Fitting an antibody Fv to a Nif11-like leader peptide domain

The binder covers a largely helical surface of a Nif11-like leader peptide domain protein from Synechococcales, where methionines and aromatic rings lie among glutamines and acidic residues.

Target sequence: MNTTLNPELREQLLVALTNQWASMAEAMDEGDFTPEDFYAIQQTQSDASLISESGCNTDDELNQFINDWFYSGFWIAP

Starting antibody Fv: VH: QVQLVQSGAEVKKPGASVKVSCKASGYTFTKYNMSWVRQAPGQGLEWMGVIHYTNVPFYAQKLQGRVTMTTDTSTSTAYMELRSLRSDDTAVYYCARLGKGRLDVWGQGTTVTVSS VL: DIQMTQSPSSLSASVGDRVTITCRASEDISDMLSWYQQKPGKAPKLLIYAADTLETGVPSRFSGSGSGTDFTLTISSLQPEDFATYYCQQMYFYWTFGQGTKLEIK

A model of the two together, with the target as the first chain:
Amino acid sequence: MNTTLNPELREQLLVALTNQWASMAEAMDEGDFTPEDFYAIQQTQSDASLISESGCNTDDELNQFINDWFYSGFWIAP
Amino acid sequence: QVQLVQSGAEVKKPGASVKVSCKASGYTFTKYNMSWVRQAPGQGLEWMGVIHYTNVPFYAQKLQGRVTMTTDTSTSTAYMELRSLRSDDTAVYYCARLGKGRLDVWGQGTTVTVSS
Amino acid sequence: DIQMTQSPSSLSASVGDRVTITCRASEDISDMLSWYQQKPGKAPKLLIYAADTLETGVPSRFSGSGSGTDFTLTISSLQPEDFATYYCQQMYFYWTFGQGTKLEIK
């Protein structure tokens, strides 16, 4: 798998991961740490770290992950 | 007073399934979520997932598709089922109560042995 | 997954020693880290959460510090009952554990 993302794909992955995190945080009633806080930390991560967090091992899996989570609606990106 | 009591040890063959129970007492079951953690012989702790008392789960990525976690609020009991067992699923399985940002109360553990 | 790497993997120390165990996260996890103690044949026991907050009933010789990626568990004056394996766990995302640090008493 390529560990370098173009800027558009990187942003899509950031939003997808933040939506997934927000879904988990909402379900578990987690309190003071917000989706905006998560997103801000994730923006500082390498492409390889973001891909690793997604659990994806192939480009097809990554595209499916983004399709599953990018428009999920748990978090509205700024 | 807070206590998590797990079901007894299991011996299974590869390909089978196992379902472990965790009965909670001494606290309001619906105020906390439940996590499951396993430990293979001589190895470290591995987080398996977490279940909200309303039956909304989140699973560790490597176990996605093989694990199901549920709760029964009428009996204050959480369940973890692991399917398609392999020999490397041999471990002690723990339930642990999720307090705010931590696993604060643990069950005694359930040994699951998977052998041919 | 976020990888948690503990150092050292094992160590020996004498009663009364100051012991330091470290945990490094593969990415920034804020202060969302807990520490557990496990004795042979027993379930783990929570010591510290939110990097530096001591769980009720845990002796004050245990303390934690750190934020971001580097975290430390300190035992200020080692006691015989502190022989155990210690684990960190990140509580940020998909809550992975470190591999453990086995503490042996000389």

H: and L: mark the binder's heavy and light chains, and target residues have no prefix. Numbering is sequential along each chain and follows no antibody scheme. Each round makes replacements in the reference, the best design so far. All structures and binding effects are computed rather than measured, so they may be mistaken.

What happens when L:Y92→R and L:Y94→F are made together in CDR-L3? The predicted loss is large. L:Y92 lies against F33, F38 and I41 and hydrogen-bonds to Q42 and, through its backbone, W21, while L:Y94 hydrogen-bonds to Q20. The variant cannot be placed reliably on the target. Charged arginine may suit that hydrophobic patch poorly, though the pair leaves the cause open.

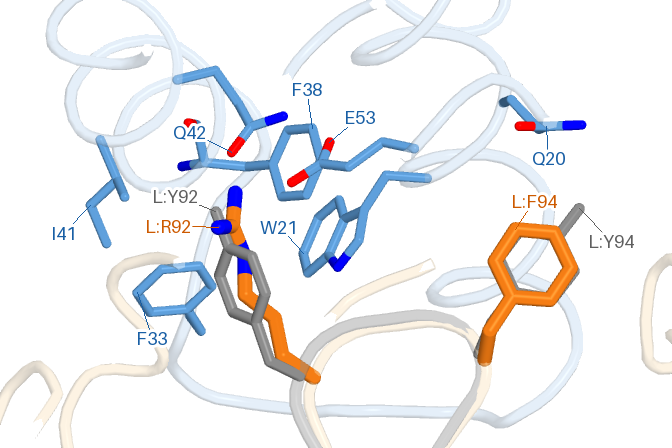
L:Y92→R and L:Y94→F overlaid on the reference pose, with old side chains gray, new ones orange and target residues, including Q20, W21 and F38, blue. Here and below, any dashes link polar atoms that lie close in one sampled model; the text goes by what most predictions agree on, which may be fewer bonds.

How do the larger rings of H:H52→W and L:F93→W fare? The calculation strongly disfavors them. H:H52 in CDR-H2 touches M28 and hydrogen-bonds to the A27 backbone, and L:F93 nestles among Q20, W21, M24 and F38. No dependable binding mode emerges, perhaps because tryptophan is too bulky for one or both sites.

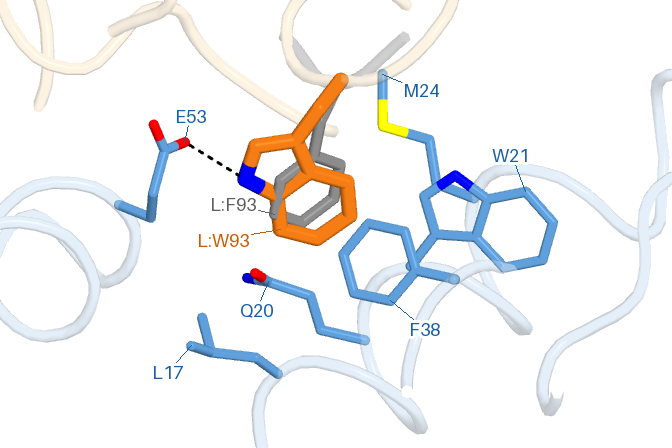
L:F93→W beside Q20, W21, M24 and F38.

What about H:N33→G in CDR-H1, paired with L:Y92→R? This is predicted to be highly deleterious. Glycine removes a side chain that rests on M28, arginine again replaces the ring beside F38 and I41, and the complex becomes uncertain. Suspicion of the arginine grows, but it is not tested alone.

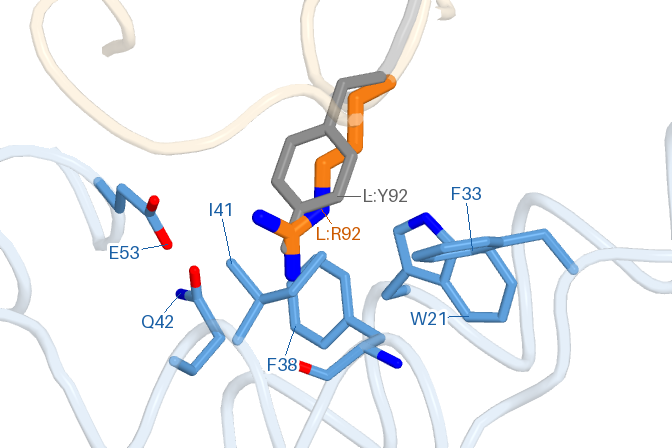
L:Y92→R overlaid on the reference pose, near F33, F38, I41 and Q42.

And if H:N33→L comes with L:S30→M in CDR-L1? The predicted effect is strongly negative. The original residues meet M28 and F33, respectively. Hydrophobic replacements look compatible with such partners, yet the binder finds no convincing position. Their shape or bulk may be the obstacle.

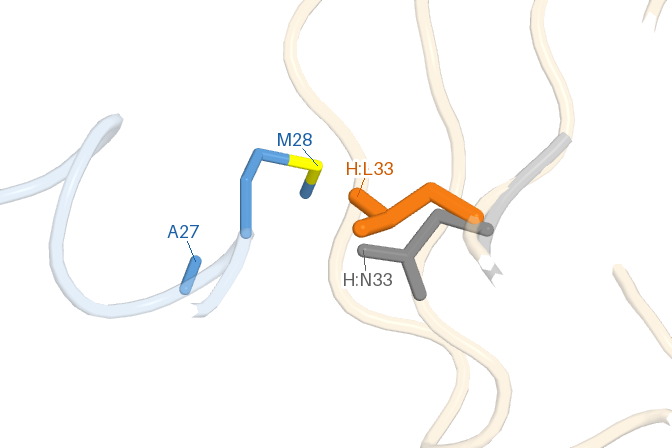
H:N33→L overlaid on the reference pose, near A27 and M28.

What does H:L98→G do in CDR-H3? It is predicted to improve binding, and the variant becomes the reference. Leucine leans on M28, whereas glycine makes no lasting target contact, so the contacts do not explain the gain. Removing the side chain might give the loop room to settle.

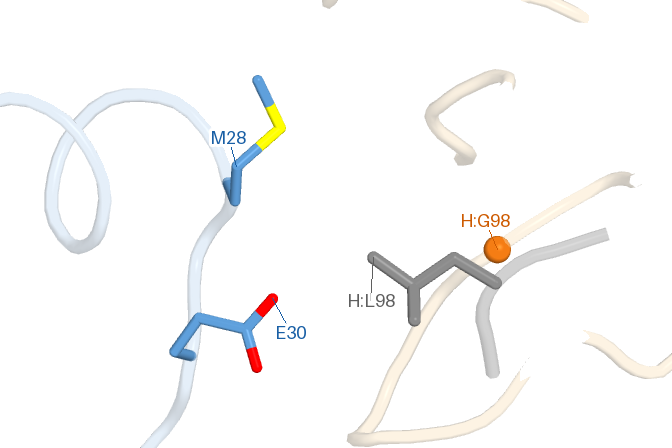
H:L98→G with M28 and E30.

How does the target receive H:N33→Q with L:D28→W in CDR-L1? A large predicted loss follows. Glutamine keeps M28 and adds a hydrogen bond to the A27 backbone, while tryptophan keeps I41 and reaches F33. However, the binder shifts: H:H52 loses its own bond to A27, and H:V50 and H:F58 leave M28. The new contacts appear to cost more than they bring.

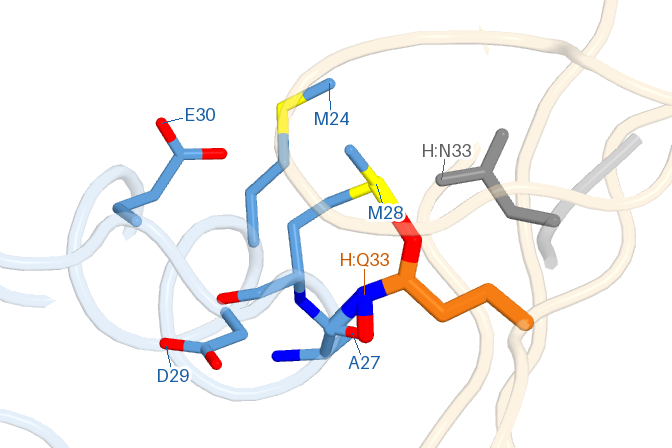
H:N33→Q near M24, A27, M28 and D29.

What follows from L:S30→I and L:F93→K? They are predicted to impair binding severely. The serine only grazes F33, but the phenylalanine sits against Q20, W21, F38 and E53. The variant's placement is unresolved. A plausible reason is that lysine puts a charge among aromatic rings, for which nearby E53 may not compensate.

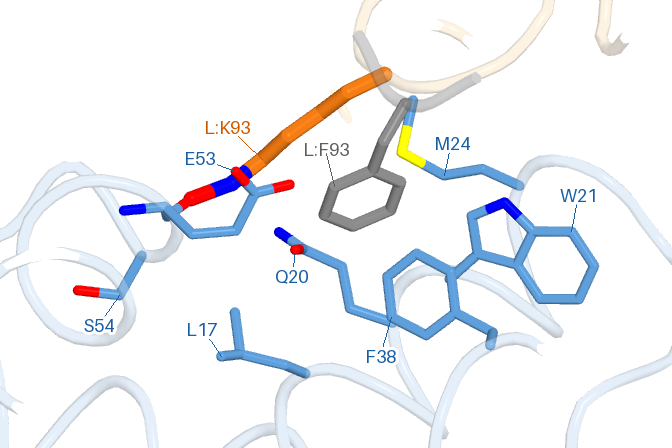
L:F93→K among Q20, W21, F38 and E53.

Suppose CDR-L3 takes L:Y92→V and L:W95→K instead? The pair is heavily disfavored by the calculation. It removes both the ring covering F33, F38 and I41 and the one covering M24 and M28, leaving no trustworthy model of the complex. Valine may be too short, and lysine too polar for the methionines.

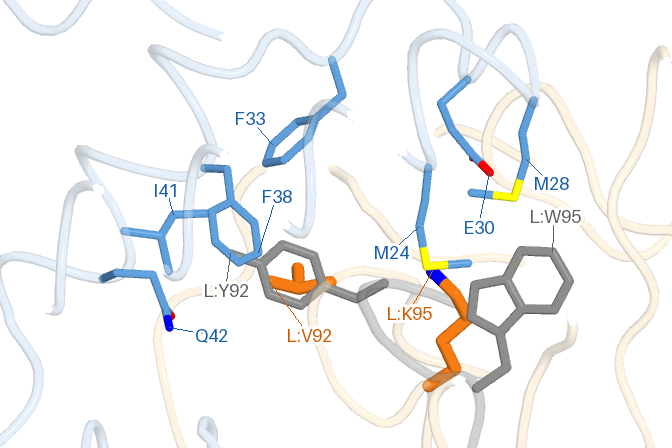
L:Y92→V and L:W95→K with M24, M28, F33, F38 and I41.

Where do H:G99→D and L:Y94→F lead? To a predicted gain, and both enter the reference. Neither glycine nor aspartate at H:99 engages the target steadily. Phenylalanine stays against Q20 but gives up tyrosine's hydrogen bond to it and the contact with M24. Elsewhere, L:E27 and the L:D28 backbone gain hydrogen bonds to Q45. Either replacement could be responsible.

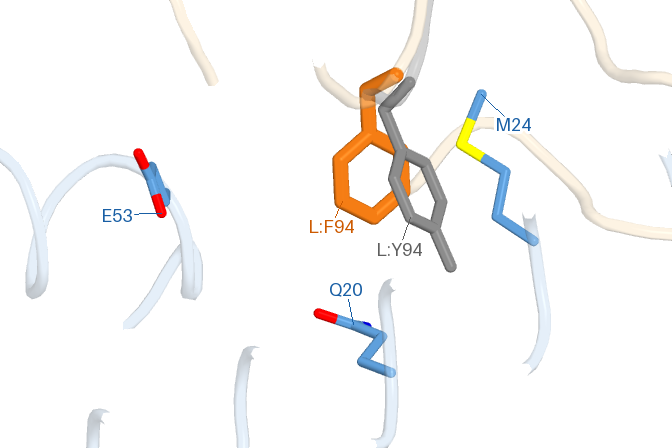
L:Y94→F beside Q20, M24 and E53.

What is the effect of H:V56→T in CDR-H2 together with L:F94→I? The combination is predicted to be beneficial and is carried forward. Threonine keeps E26 but leaves A27, and isoleucine merely brushes Q20, M24 and E53. H:V50 now meets A27, while H:K100 reaches E30 and forms a salt bridge with D32. These additions may outweigh the lost hydrogen bonds from H:Q61 to E53 and L:E27 to Q45, and the parting of L:Y92 from F33.

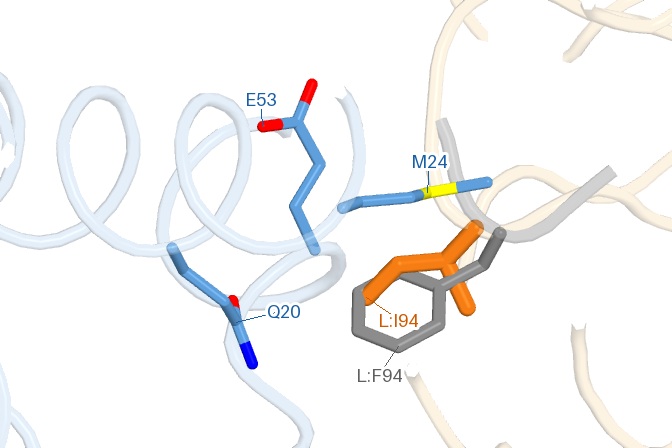
L:F94→I beside Q20, M24 and E53.

How does the neighboring replacement H:P57→T compare? It is predicted to be neutral, so the reference stands. Both residues only skim A27, suggesting a peripheral position. H:T56 gains A27, while L:F93 loses M24 and the H:K100 salt bridge disappears, a hint that this bridge is not decisive.

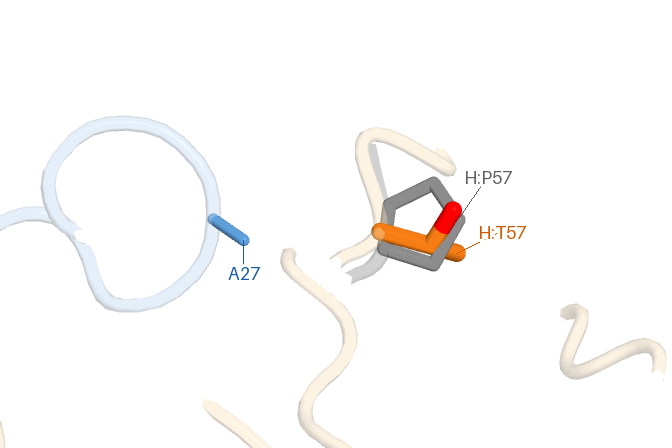
H:P57→T next to A27.

What does the added hydroxyl of L:F93→Y do? Its predicted effect is sharply negative. Tyrosine retains W21, F38 and E53, reaches L17 and hydrogen-bonds to Q20, but loses M24, and H:V50 comes away from A27. Added contacts from L:D1 and L:I94 do not make up the difference. Burying a polar group in this mostly hydrophobic pocket probably costs more than the hydrogen bond returns.

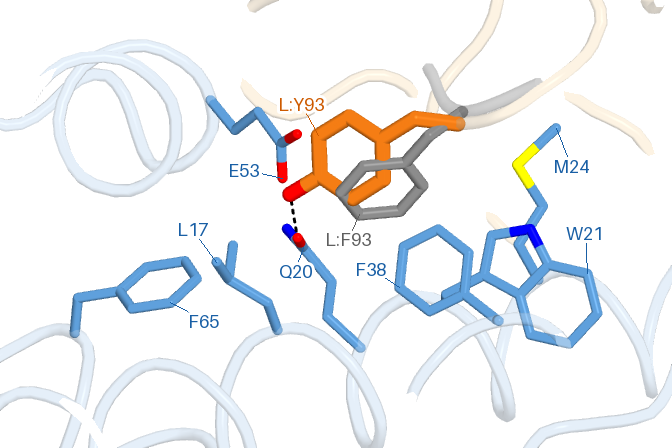
L:F93→Y among L17, Q20, W21, M24 and F38.

And the same change in CDR-H2, H:F58→Y? It brings a predicted loss, though a less severe one. The ring keeps Q20, S23 and M24, adding a hydrogen bond to Q20 and contact with W69. Meanwhile, L:F93 trades M24 for L17. That disturbance, or the cost of stripping water from the hydroxyl, may account for the result.

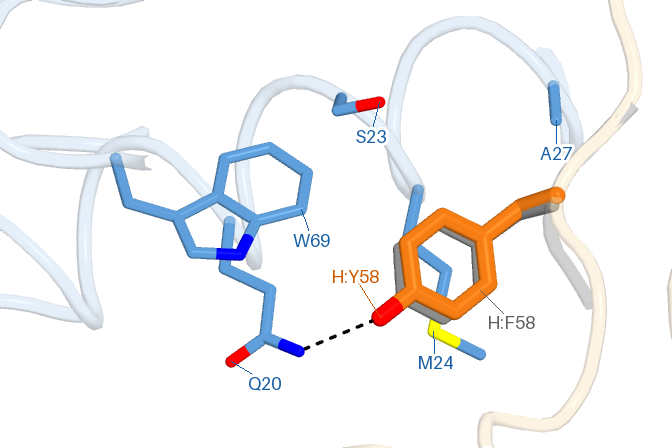
H:F58→Y with Q20, S23, M24 and W69.

What comes of H:T56→I? The calculation finds essentially no change, and threonine stays. Either side chain rests against E26, and L:E27 regains its hydrogen bond to Q45 with no net benefit. The threonine hydroxyl therefore seems dispensable.

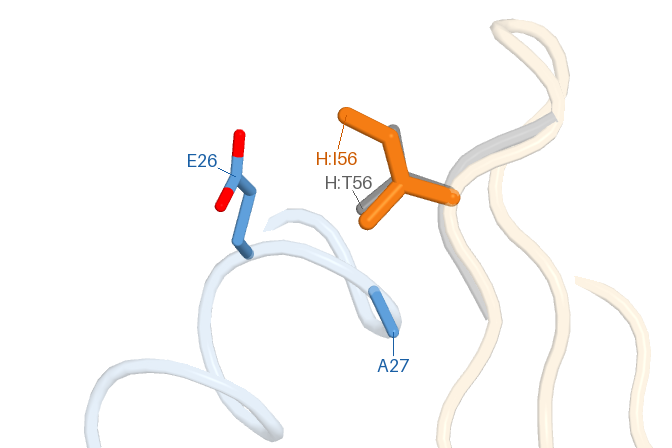
H:T56→I near E26 and A27.

How does L:Y92→I fare by itself? It is predicted to be very deleterious. Tyrosine lies against F38 and I41 and hydrogen-bonds to Q42 and W21, whereas the isoleucine variant has no reliable bound arrangement. Hydrophobicity alone appears insufficient. A need for tyrosine's flat ring, reach or hydroxyl would also fit the arginine and valine rounds.

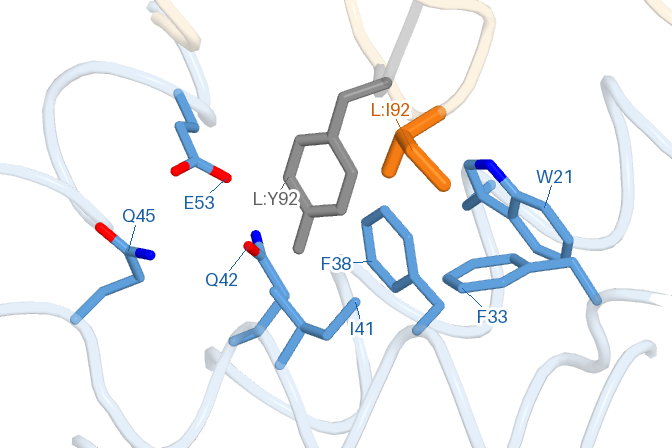
L:Y92→I with W21, F38, I41 and Q42.

What if L:M32→I in CDR-L1 accompanies L:I94→Y? The predicted loss is large. Isoleucine preserves the contact with F33, and tyrosine again meets M24 and hydrogen-bonds to Q20. The heavy chain gains contacts with S23, G55 and W69, but H:N33 and H:H52 lose their hydrogen bonds to the M28 and A27 backbones, and H:V50 leaves A27. That exchange may be the cost, whichever replacement drives it.

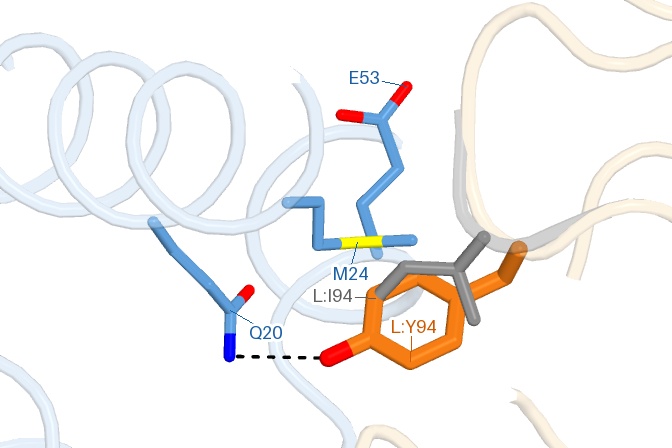
L:I94→Y beside Q20, M24 and E53.

What do H:F58→H and L:M32→F produce? They are predicted to impair binding greatly. In the reference, H:F58 covers Q20, S23 and M24, and L:M32 touches F33. The variant cannot be positioned with confidence. Histidine may be too polar for its site, or phenylalanine too rigid to stand in for methionine.

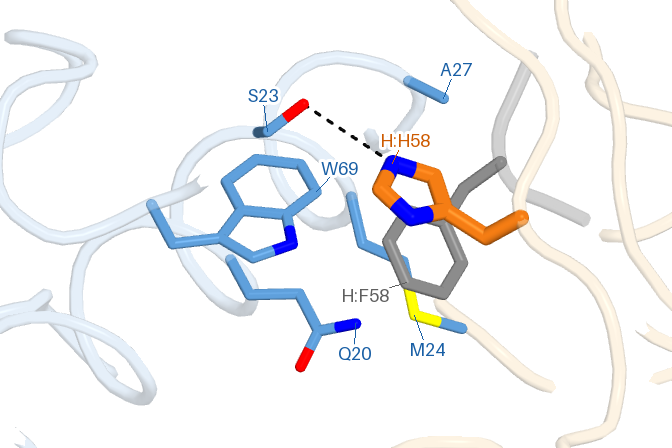
H:F58→H near Q20, S23, M24 and W69.

The best design overall comes from the tenth round and carries H:V56→T, H:L98→G, H:G99→D and L:Y94→I. It shows a large predicted gain over the start, and its interface is modelled with confidence.

Final sequence: VH: QVQLVQSGAEVKKPGASVKVSCKASGYTFTKYNMSWVRQAPGQGLEWMGVIHYTNTPFYAQKLQGRVTMTTDTSTSTAYMELRSLRSDDTAVYYCARGDKGRLDVWGQGTTVTVSS VL: DIQMTQSPSSLSASVGDRVTITCRASEDISDMLSWYQQKPGKAPKLLIYAADTLETGVPSRFSGSGSGTDFTLTISSLQPEDFATYYCQQMYFIWTFGQGTKLEIK

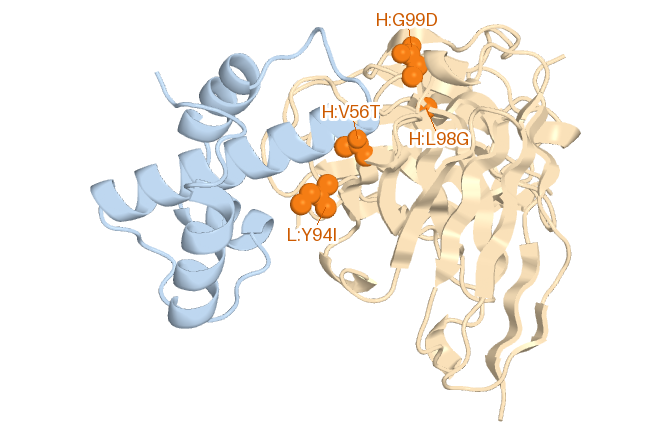
The final complex, with the target pale blue, the binder pale orange and side chains that differ from the start as orange spheres.

For this target, the predictions favor an aromatic core: tyrosine at L:92 against F38, I41 and Q42, phenylalanine at L:93 among W21, M24 and F38, and phenylalanine at H:58 over Q20, S23 and M24. Single replacements support each choice. On less direct evidence, they also favor keeping L:W95 and H:W47 against the methionine patch, L:M32 against F33, and H:N33 and H:H52 bonded to the backbone at M28 and A27.

Around that core, the calculation prefers glycine to leucine at H:98 and tolerates some variation at H:56 and H:57. Isoleucine at L:94 and aspartate at H:99 belong to favored pairs, although neither is tested alone. The predictions argue against adding hydroxyls to the core phenylalanines, swapping core rings for charged or branched side chains, and accepting new contacts that disturb the hold on M24, A27 and M28.